# Designing a minibinder against universal stress protein UspA

The starting design is an 89-residue minibinder directed at the universal stress protein UspA.

Target sequence: MYKILVPVDGSEPASRAVQEAVSIASGKKDAEITLIYVSPSPVYFPFYSMVGPSLDADVKEIEEKEGNQMLDDIIEKASKNTKVTFRKKHLYGIAAQEICDYANDTKKDLIIMGNRGMGAFGQVILGSVSNKVLHLAQCPVMIVK

Starting binder sequence: SLERLGIAVDDERDEIRFIDADGRERSVPRGSGDPEALEAAIEALVRASAAIPELQAAARGLLAEREQHSFAFVYRKLRVFTQLLERHQ

In silico complex, binder last:
């Protein structure tokens, strides 16, 4: 089975990466696409605090629901015209590290990801996660423009 | 909860709706890439969360760090915090 990992974040570059993964997987006899979403860890983001346990469980529950719903929506859209097997994974942490660790631990054959994102305030964020993935990954990485 | 809180998640339209500082109803659609509307929505969350100090602090932190993150990231956190507000108000 040929195993493709596609990091997603709900952006248009990520959507194009999913489309390319489907195209490549459709040309294989037996292939699997795993969509991965990495939520920021509360430890690494000061505006998320582990202090205040009355809210921590609710935050985790809402984050899990939001992340899995996004993954489900992407799978539903991408699977309409293909018989390719999809899986989803939601993780917490630093995106490039979690993506690369997961790919290595699950023996992925290829990572396919977008090159660019839009900054929250109009700046282009040129591939900081993709650049880190390119340096850390132990399998081939395809960047979709 | 838009009328009661001044901010709400609208899953049908896939947007966050809010009352801005001037009392106008506005929205931030997912993926819109509108930084002024996103900032105004975070400010509306800060106003709406005064009764929950840790949530208000988190909303202020999101506002302060907004330029360090993508639109999609900030938008998702705003959705999470707005839903947290709705659950606890």
């Amino acid at each position: 089975m040929y195993k493709i990992l596609v990091p997603v974040d709900g952006s248009e570059p990520a959507s194009r990466a999913v489309q390319e993964a489907v195209s490549i997987a459709s040309g294989k006899k037996d292939a699997e696409i795993t969509l991965i979403y990495v939520s920021p860890s509360p430890v690494y983001f000061p505006f998320y605090s582990m202090v205040g346990p009355s809210l921590d469980a609710d935050v985790k529950e809402i984050e899990e629901k939001e992340g899995n719903q996004m993954l489900d929506d992407i799978i539903e859209k991408a699977s309409k015209n293909t018989k390719v097997t999809f899986r989803k994974k939601h993780l917490y942490g630093i995106a490039a590290q979690e993506i690369c660790d997961y790919a290595n631990d699950t023996k992925k054959d290829l990572i396919i990801m977008g090159n660019r994102g839009m900054g929250a305030f109009g700046q282009v964020i040129l591939g900081s996660v993709s650049n880190k993935v390119l340096h850390l990954a132990q399998c081939p990485v395809m960047i979709v423009k | 909860s838009l009328e009661r809180l001044g901010i709400a998640v609208d899953d049908e339209r896939d947007e966050i709706r809010f009352i801005d500082a001037d009392g106008r109803e506005r929205s931030v659609p997912r993926g819109s890439g509108d930084p002024e509307a996103l900032e105004a929505a975070i400010e509306a969350l800060v106003r709406a969360s005064a009764a929950i100090p840790e949530l208000q602090a988190a909303a202020r932190g999101l506002l302060a760090e907004r330029e360090q993150h993508s639109f999609a990231f900030v938008y998702r956190k705003l959705r999470v915090f707005t839903q947290l507000l709705e659950r606890h108000q």

Helix 3 of the binder supplies most of the interface. Its Phe73 and Phe81 meet target Phe47, while its Val80 and Leu84 lie against target Ile62. Binder Lys77, Arg79 and Arg87 form salt bridges with the target's acidic helix, at Glu63, Glu66 and the Asp58/Glu61 pair respectively. Helix 2 also touches target Phe47, and several binder residues reach target Ala120 and Phe121.

All structures and outcomes described here are computational predictions, and none has been measured experimentally. Each candidate carries mutations in the binder and is compared with the reference, the best design up to that point.

## Candidate 1

With p.Ala58Phe/p.Ser70Val, the modelled interaction is essentially unchanged, and the starting design remains the reference. Phe58, on helix 2, reaches target Phe47, Tyr48 and Val51, and Val70, in a loop, settles against target Ser11. However, binder Leu62 and Glu65 lose target Phe47, so the new packing may simply replace the old.

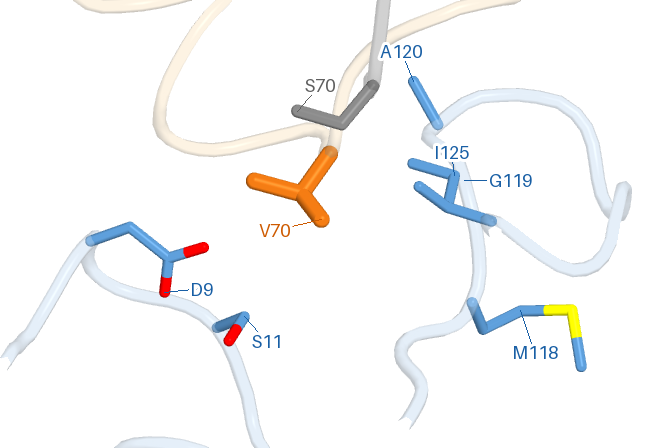
The site of p.Ser70Val near target Ser11 and Ala120, with the old side chain gray, the new one orange and target residues blue. In every panel, a dashed line is a polar contact in that particular model; only those that persist from model to model count as bonds in the text.

## Candidate 2

p.Phe71Met/p.Arg79Ala is predicted to diminish binding sharply and is dropped. On helix 3, Met71 has no stable contact where phenylalanine rested on target Ala120, and Ala79 cannot keep the salt bridge to target Glu66. Binder Arg30 picks up that glutamate, but binder Asp14 comes near the like-charged target Asp73. The lost bridge is one plausible cause.

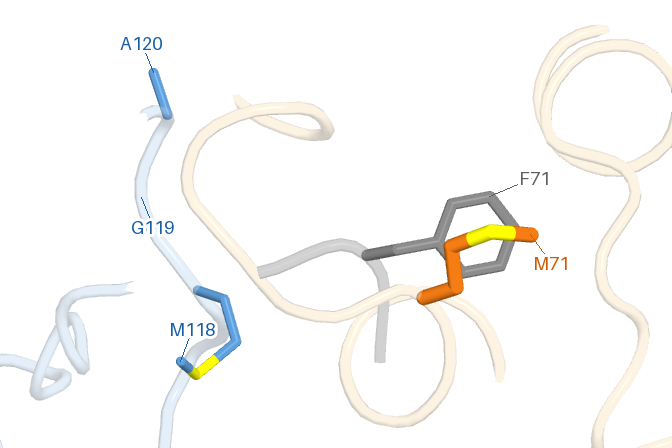
p.Phe71Met beside target Met118, Gly119 and Ala120.

## Candidate 3

p.Glu54Gln/p.Lys77Gln is expected to help, and the candidate becomes the reference. Glu54, on helix 2, hardly reached the target, whereas neutral Gln54 lies on target Val51 and hydrogen-bonds to target Ser54. Gln77 sits against target Pro40 and Phe47, giving up lysine's salt bridge to target Glu63, which binder Arg76 takes over. Uncharged amides may suit these largely nonpolar surroundings, though their separate contributions are unknown.

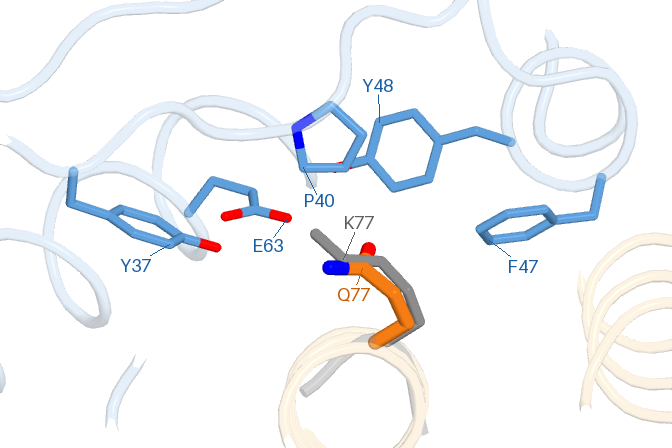
p.Lys77Gln among target Pro40, Phe47, Tyr48 and Glu63.

## Candidate 4

p.Arg66Leu/p.Phe73Trp is predicted to be tolerated without real gain, so the reference stands. Leu66, on helix 2, touches target Phe121 as arginine did. Trp73 covers the same target residues as phenylalanine, namely Pro40, Phe45 and Phe47, suggesting that this patch accepts either aromatic ring.

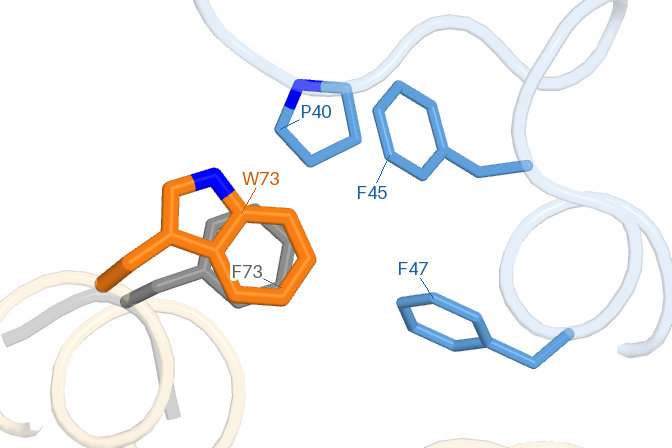
p.Phe73Trp with target Pro40, Phe45 and Phe47.

## Candidate 5

The predicted effect of p.Glu65Trp/p.Phe71Tyr is negative, and neither mutation is kept. In the reference, binder Glu65 both leans on target Phe47 and hydrogen-bonds to its backbone, while Trp65 finds no lasting contact. Tyr71 preserves the contact with target Ala120, making position 65 the likelier source of the loss.

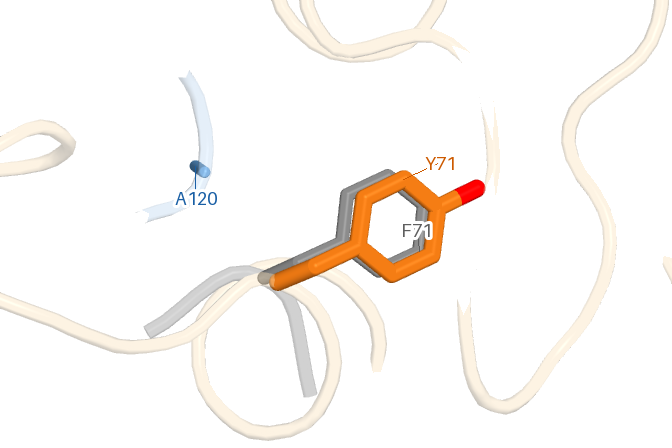
p.Phe71Tyr next to target Ala120.

## Candidate 6

With p.Gln54Tyr/p.Gln68Met, the modelled interaction gets weaker, and the reference stays. Tyr54 packs against target Phe47 and Val51 but forfeits the hydrogen bond to target Ser54. Position 68, at the end of helix 2, only grazes target Ile125 with either side chain. The ring seems a poor exchange for glutamine's polar contact.

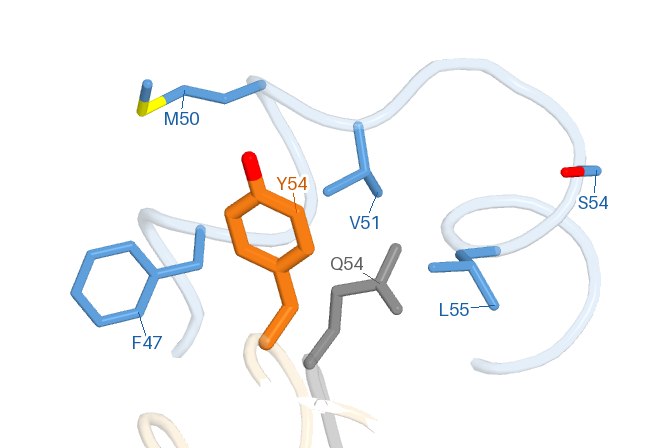
p.Gln54Tyr near target Phe47, Val51 and Ser54.

## Candidate 7

p.Ala57Leu/p.Val80Tyr is predicted to be severely damaging and is discarded. The model no longer places the binder with any confidence, so new contacts cannot be read. In the reference, binder Ala57 fits against target Met50, and binder Val80 against target Ile62 and Glu63. Either larger side chain could crowd a close fit.

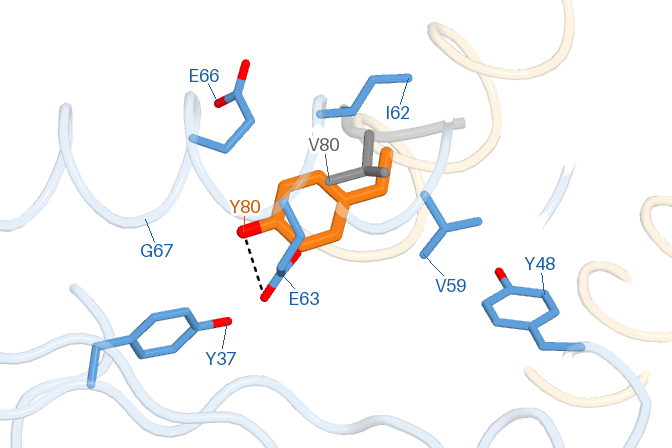
The site of p.Val80Tyr with target Ile62, Glu63 and Glu66.

## Candidate 8

p.Phe71Leu/p.Arg87His is expected to hurt and is not carried forward. Leu71 touches target Gly119 instead of Ala120. Near the end of helix 3, Arg87 lay along target Ile62 and formed salt bridges with target Asp58 and Glu61. Histidine, shorter and mostly uncharged, only brushes that aspartate, which probably accounts for some of the decline.

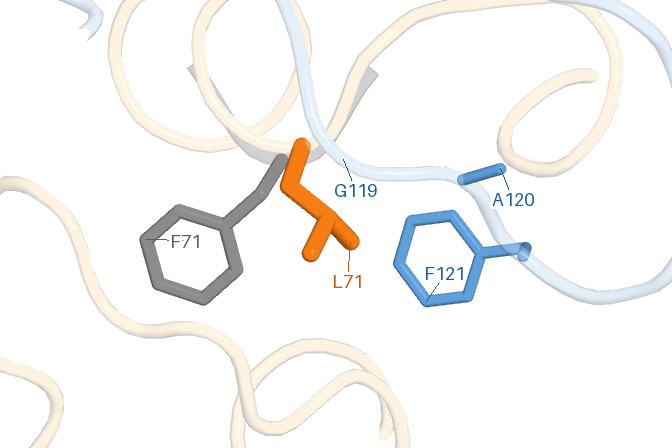
p.Phe71Leu alongside target Gly119, Ala120 and Phe121.

## Candidate 9

For p.Ala57Tyr/p.Glu65Leu, the predicted effect is negative, leaving the reference in place. Tyr57 adds target Phe47 to its contact with target Met50. Leu65 still touches that phenylalanine, but its side chain cannot hydrogen-bond to the backbone. Binder Phe73 and Gln77 lose target Phe47, and binder Gln54 loses its hydrogen bond, so the added bulk may disturb the surrounding fit.

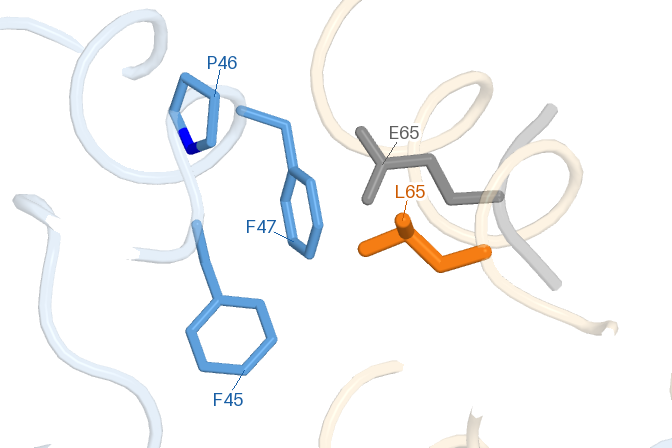
p.Glu65Leu beside target Phe45, Pro46 and Phe47.

## Candidate 10

p.Asp11Arg/p.Leu38Glu is predicted to boost binding and gives the new reference. Loop residue Asp11 had no regular partner, while Arg11 forms a salt bridge with target Glu66, a charge reversal that suits this acidic surface. On helix 1, Glu38 touches target Ala120 where leucine touched target Phe121, and binder Phe71 gains a backbone hydrogen bond with target Met118. Either mutation could contribute.

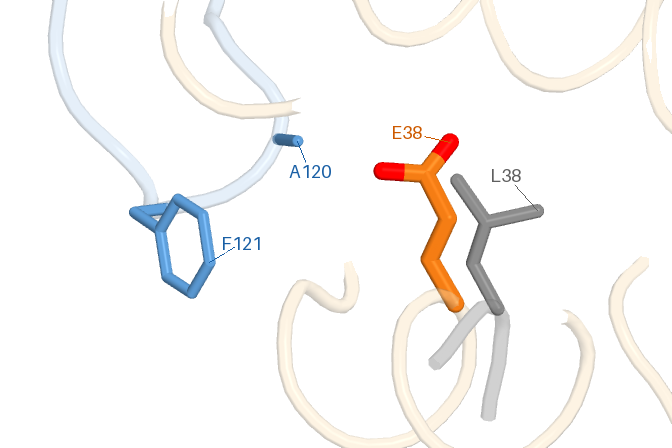
p.Leu38Glu with target Ala120 and Phe121.

## Candidate 11

The modelled interaction weakens with p.Glu65Tyr/p.Gln83Val, and both are set aside. Tyr65 rests on target Phe47 as glutamate did. On helix 3, Gln83 spanned target Ile62 and Glu66 and hydrogen-bonded to the latter, whereas the shorter Val83 reaches only the isoleucine. Reduced coverage may matter, as may binder Ala57 losing target Met50.

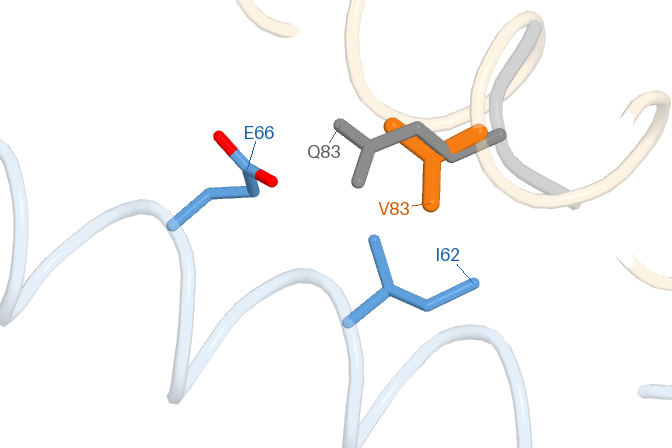
p.Gln83Val facing target Ile62 and Glu66.

## Candidate 12

p.Gly61Asn/p.Phe71Met is expected to hurt badly, and the reference holds. Asn61 adds a side chain where helix 2 passes target Phe47 and Met50, touching both, while binder Ala57 and Phe81 lose target Met50 and Val51 respectively. That suggests crowding. Met71 also abandons the target stretch from Met118 to Ala120, so the cause is uncertain.

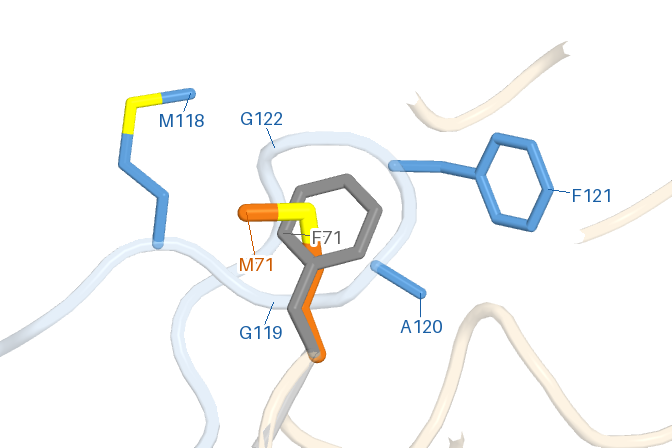
p.Phe71Met near the target segment from Met118 to Gly122.

## Candidate 13

p.Glu67Phe/p.Phe73Glu has a strongly negative predicted effect and is rejected. Phe67, on helix 2, adds target Ala120 to its contact with target Phe121. Glu73, however, loses the ring's hold on target Pro40, Phe45 and Phe47. A carboxylate matches that hydrophobic patch poorly, which fits with the earlier tolerance of tryptophan.

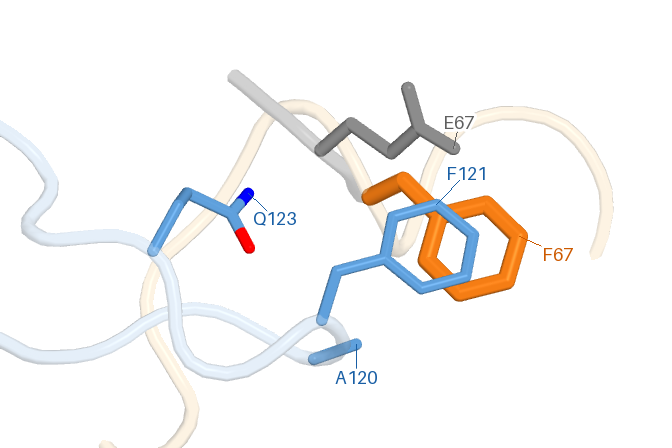
p.Glu67Phe with target Ala120, Phe121 and Gln123.

## Candidate 14

With p.Leu62Trp/p.Glu65Trp, the modelled interaction gets much weaker, and neither is retained. Both original helix 2 side chains lay against target Phe47. Trp62 scarcely reaches it, and Trp65 again has no consistent partner. The bulky indole rings apparently cannot settle where the smaller residues did.

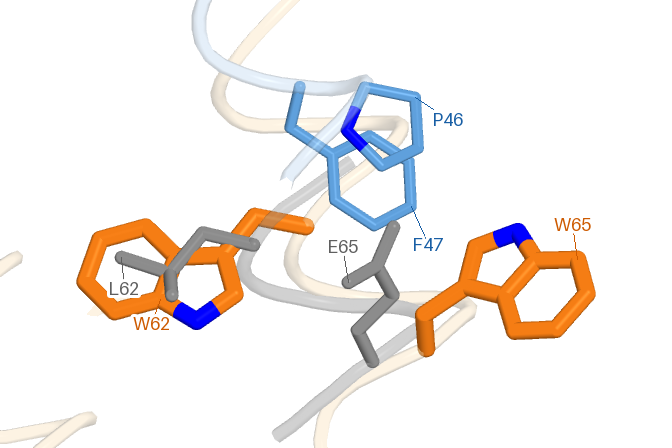
p.Leu62Trp and p.Glu65Trp by target Pro46 and Phe47.

## Candidate 15

p.Phe71Glu/p.His88Arg is predicted to make little difference, so the reference is unchanged. Glu71 lets go of target Met118, Gly119 and Ala120. At the tip of helix 3, Arg88 keeps histidine's contact with target Leu55 and replaces its hydrogen bond to target Asp58 with a salt bridge. Either that bridge offsets the loss, or the contacts of binder Phe71 matter little.

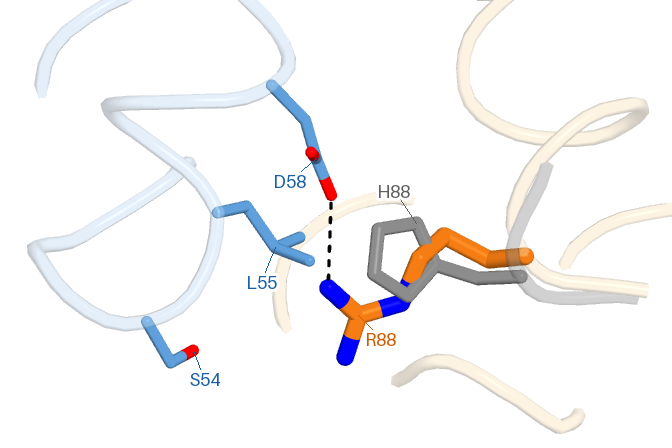
p.His88Arg next to target Ser54, Leu55 and Asp58.

## Candidate 16

p.Gln54Leu/p.Gly61Tyr is predicted to diminish binding greatly and is not adopted. Leu54 touches target Met50 instead of Val51 and cannot hydrogen-bond to target Ser54. Tyr61 lies across target Phe45, Pro46 and Phe47, but the binder shifts, and its Ala57 and Glu65 lose their partners. As with asparagine, there may be too little room at position 61.

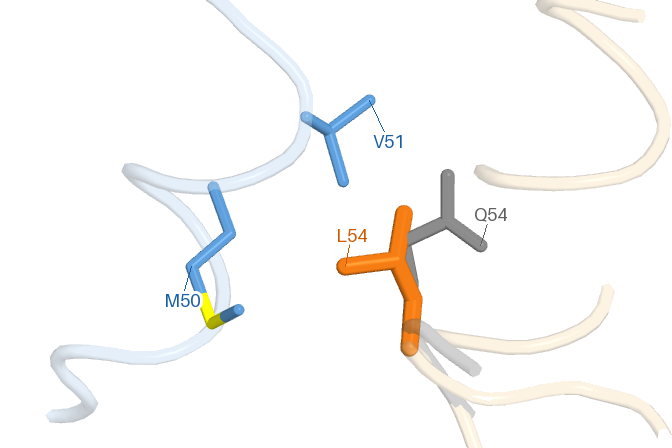
p.Gln54Leu near target Met50 and Val51, with the old binder superimposed on the new pose.

## Candidate 17

p.Arg30Leu/p.Gln83Phe is predicted to be advantageous, and the candidate takes over as the reference. Loop residue Leu30 nestles against target Gly10, which arginine only skimmed. Phe83 gives up the hydrogen bond to target Glu66 but, unlike valine, still covers both that residue and target Ile62. Reach may therefore count for more than polarity here, though the two mutations share the result.

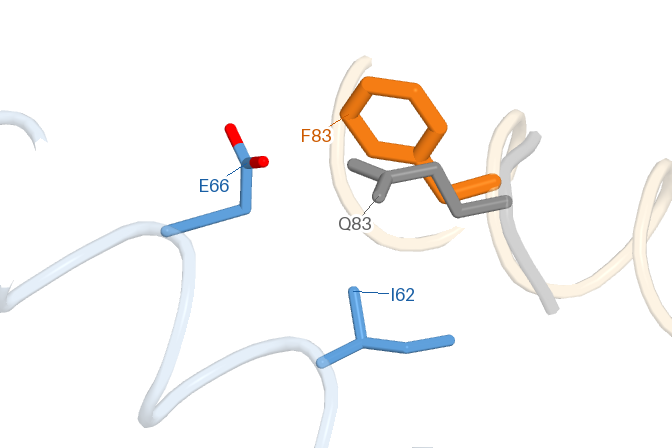
p.Gln83Phe against target Ile62 and Glu66.

## Candidate 18

The predicted effect of p.Gln54Ser/p.Arg79Asn is strongly negative, and the reference stays. Binder Ser54 hydrogen-bonds to the backbone of target Val51 rather than to target Ser54. Asn79, short and neutral, loses the salt bridge to target Glu66, as alanine did. Both losses echo earlier setbacks, and either could be responsible.

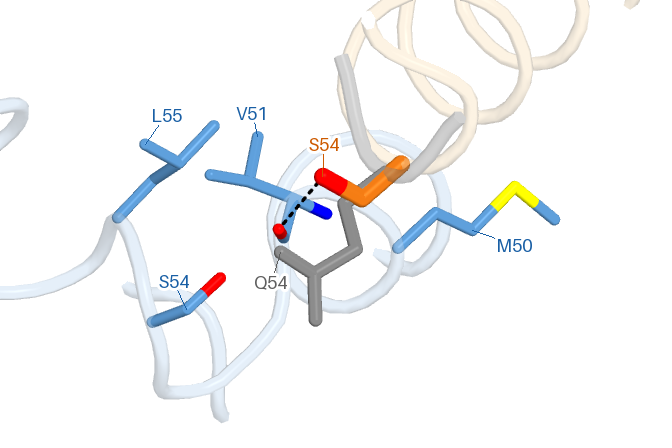
p.Gln54Ser among target Met50, Val51, Ser54 and Leu55.

## Candidate 19

p.Leu30Met/p.Arg76Leu is expected to hurt substantially and is dropped. Met30 leaves target Gly10 for target Met70 and Ile74. On helix 3, Leu76 packs against target Tyr37, Glu63, Glu66 and Gly67, but lacks arginine's hydrogen bond to the backbone of target Asp9. Binder Gln77 also loses target Pro40 and Phe47. Removing a positive charge amid acidic residues is a plausible cost.

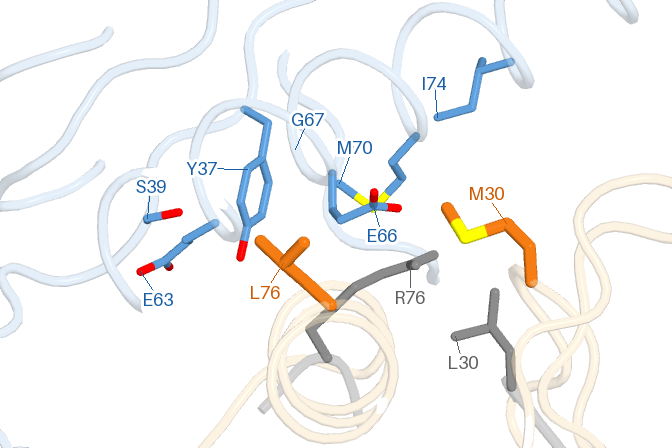
p.Arg76Leu and p.Leu30Met with target Tyr37, Glu63, Glu66, Met70 and Ile74.

## The final design

The best design overall is candidate 17, which carries p.Asp11Arg/p.Arg30Leu/p.Leu38Glu/p.Glu54Gln/p.Lys77Gln/p.Gln83Phe relative to the start. Its modelled interaction is far stronger than the starting design's, and the interface is confidently predicted.

Final binder sequence: SLERLGIAVDRERDEIRFIDADGRERSVPLGSGDPEAEEAAIEALVRASAAIPQLQAAARGLLAEREQHSFAFVYRQLRVFTFLLERHQ

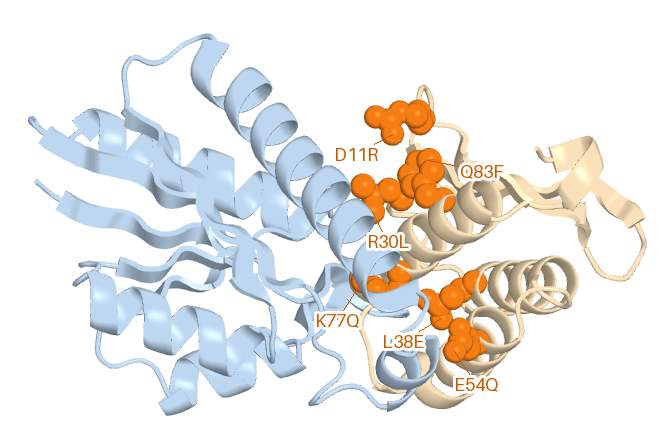
The whole final complex, with the target pale blue, the binder pale orange and side chains that differ from the start as orange spheres.

## What the target wants from a binder

Because mutations came in pairs, preferences at single positions are inferences. The predictions favor hydrophobic cover for the target surface around Pro40, Phe45, Phe47 and Val51, supplied by an aromatic at binder position 73, with Phe81 and Leu62. Beside these, they favor glutamine at binder positions 54 and 77 and glutamate at 65.

Along the target's acidic helix, they favor a nonpolar core with positive charges around it. Binder Val80, Phe83 and Leu84 cover target Ile62. Binder Arg11 and Arg79 pair with target Glu66, and binder Arg87 with target Asp58 and Glu61, while binder position 88 accepts histidine or arginine. Nearby, binder Arg76 and Leu30 hold target Asp9 and Gly10. The early contacts around target Ala120 and Phe121 are absent from the final interface and appear dispensable.

The predictions argue against enlarging binder Ala57, Gly61, Leu62 or Val80, placing hydrophobic residues at 65, putting an acid at 73, or replacing Gln54 or the arginines at 76, 79 and 87. On this target, they favor preserving the existing fit over adding packing that displaces neighboring contacts.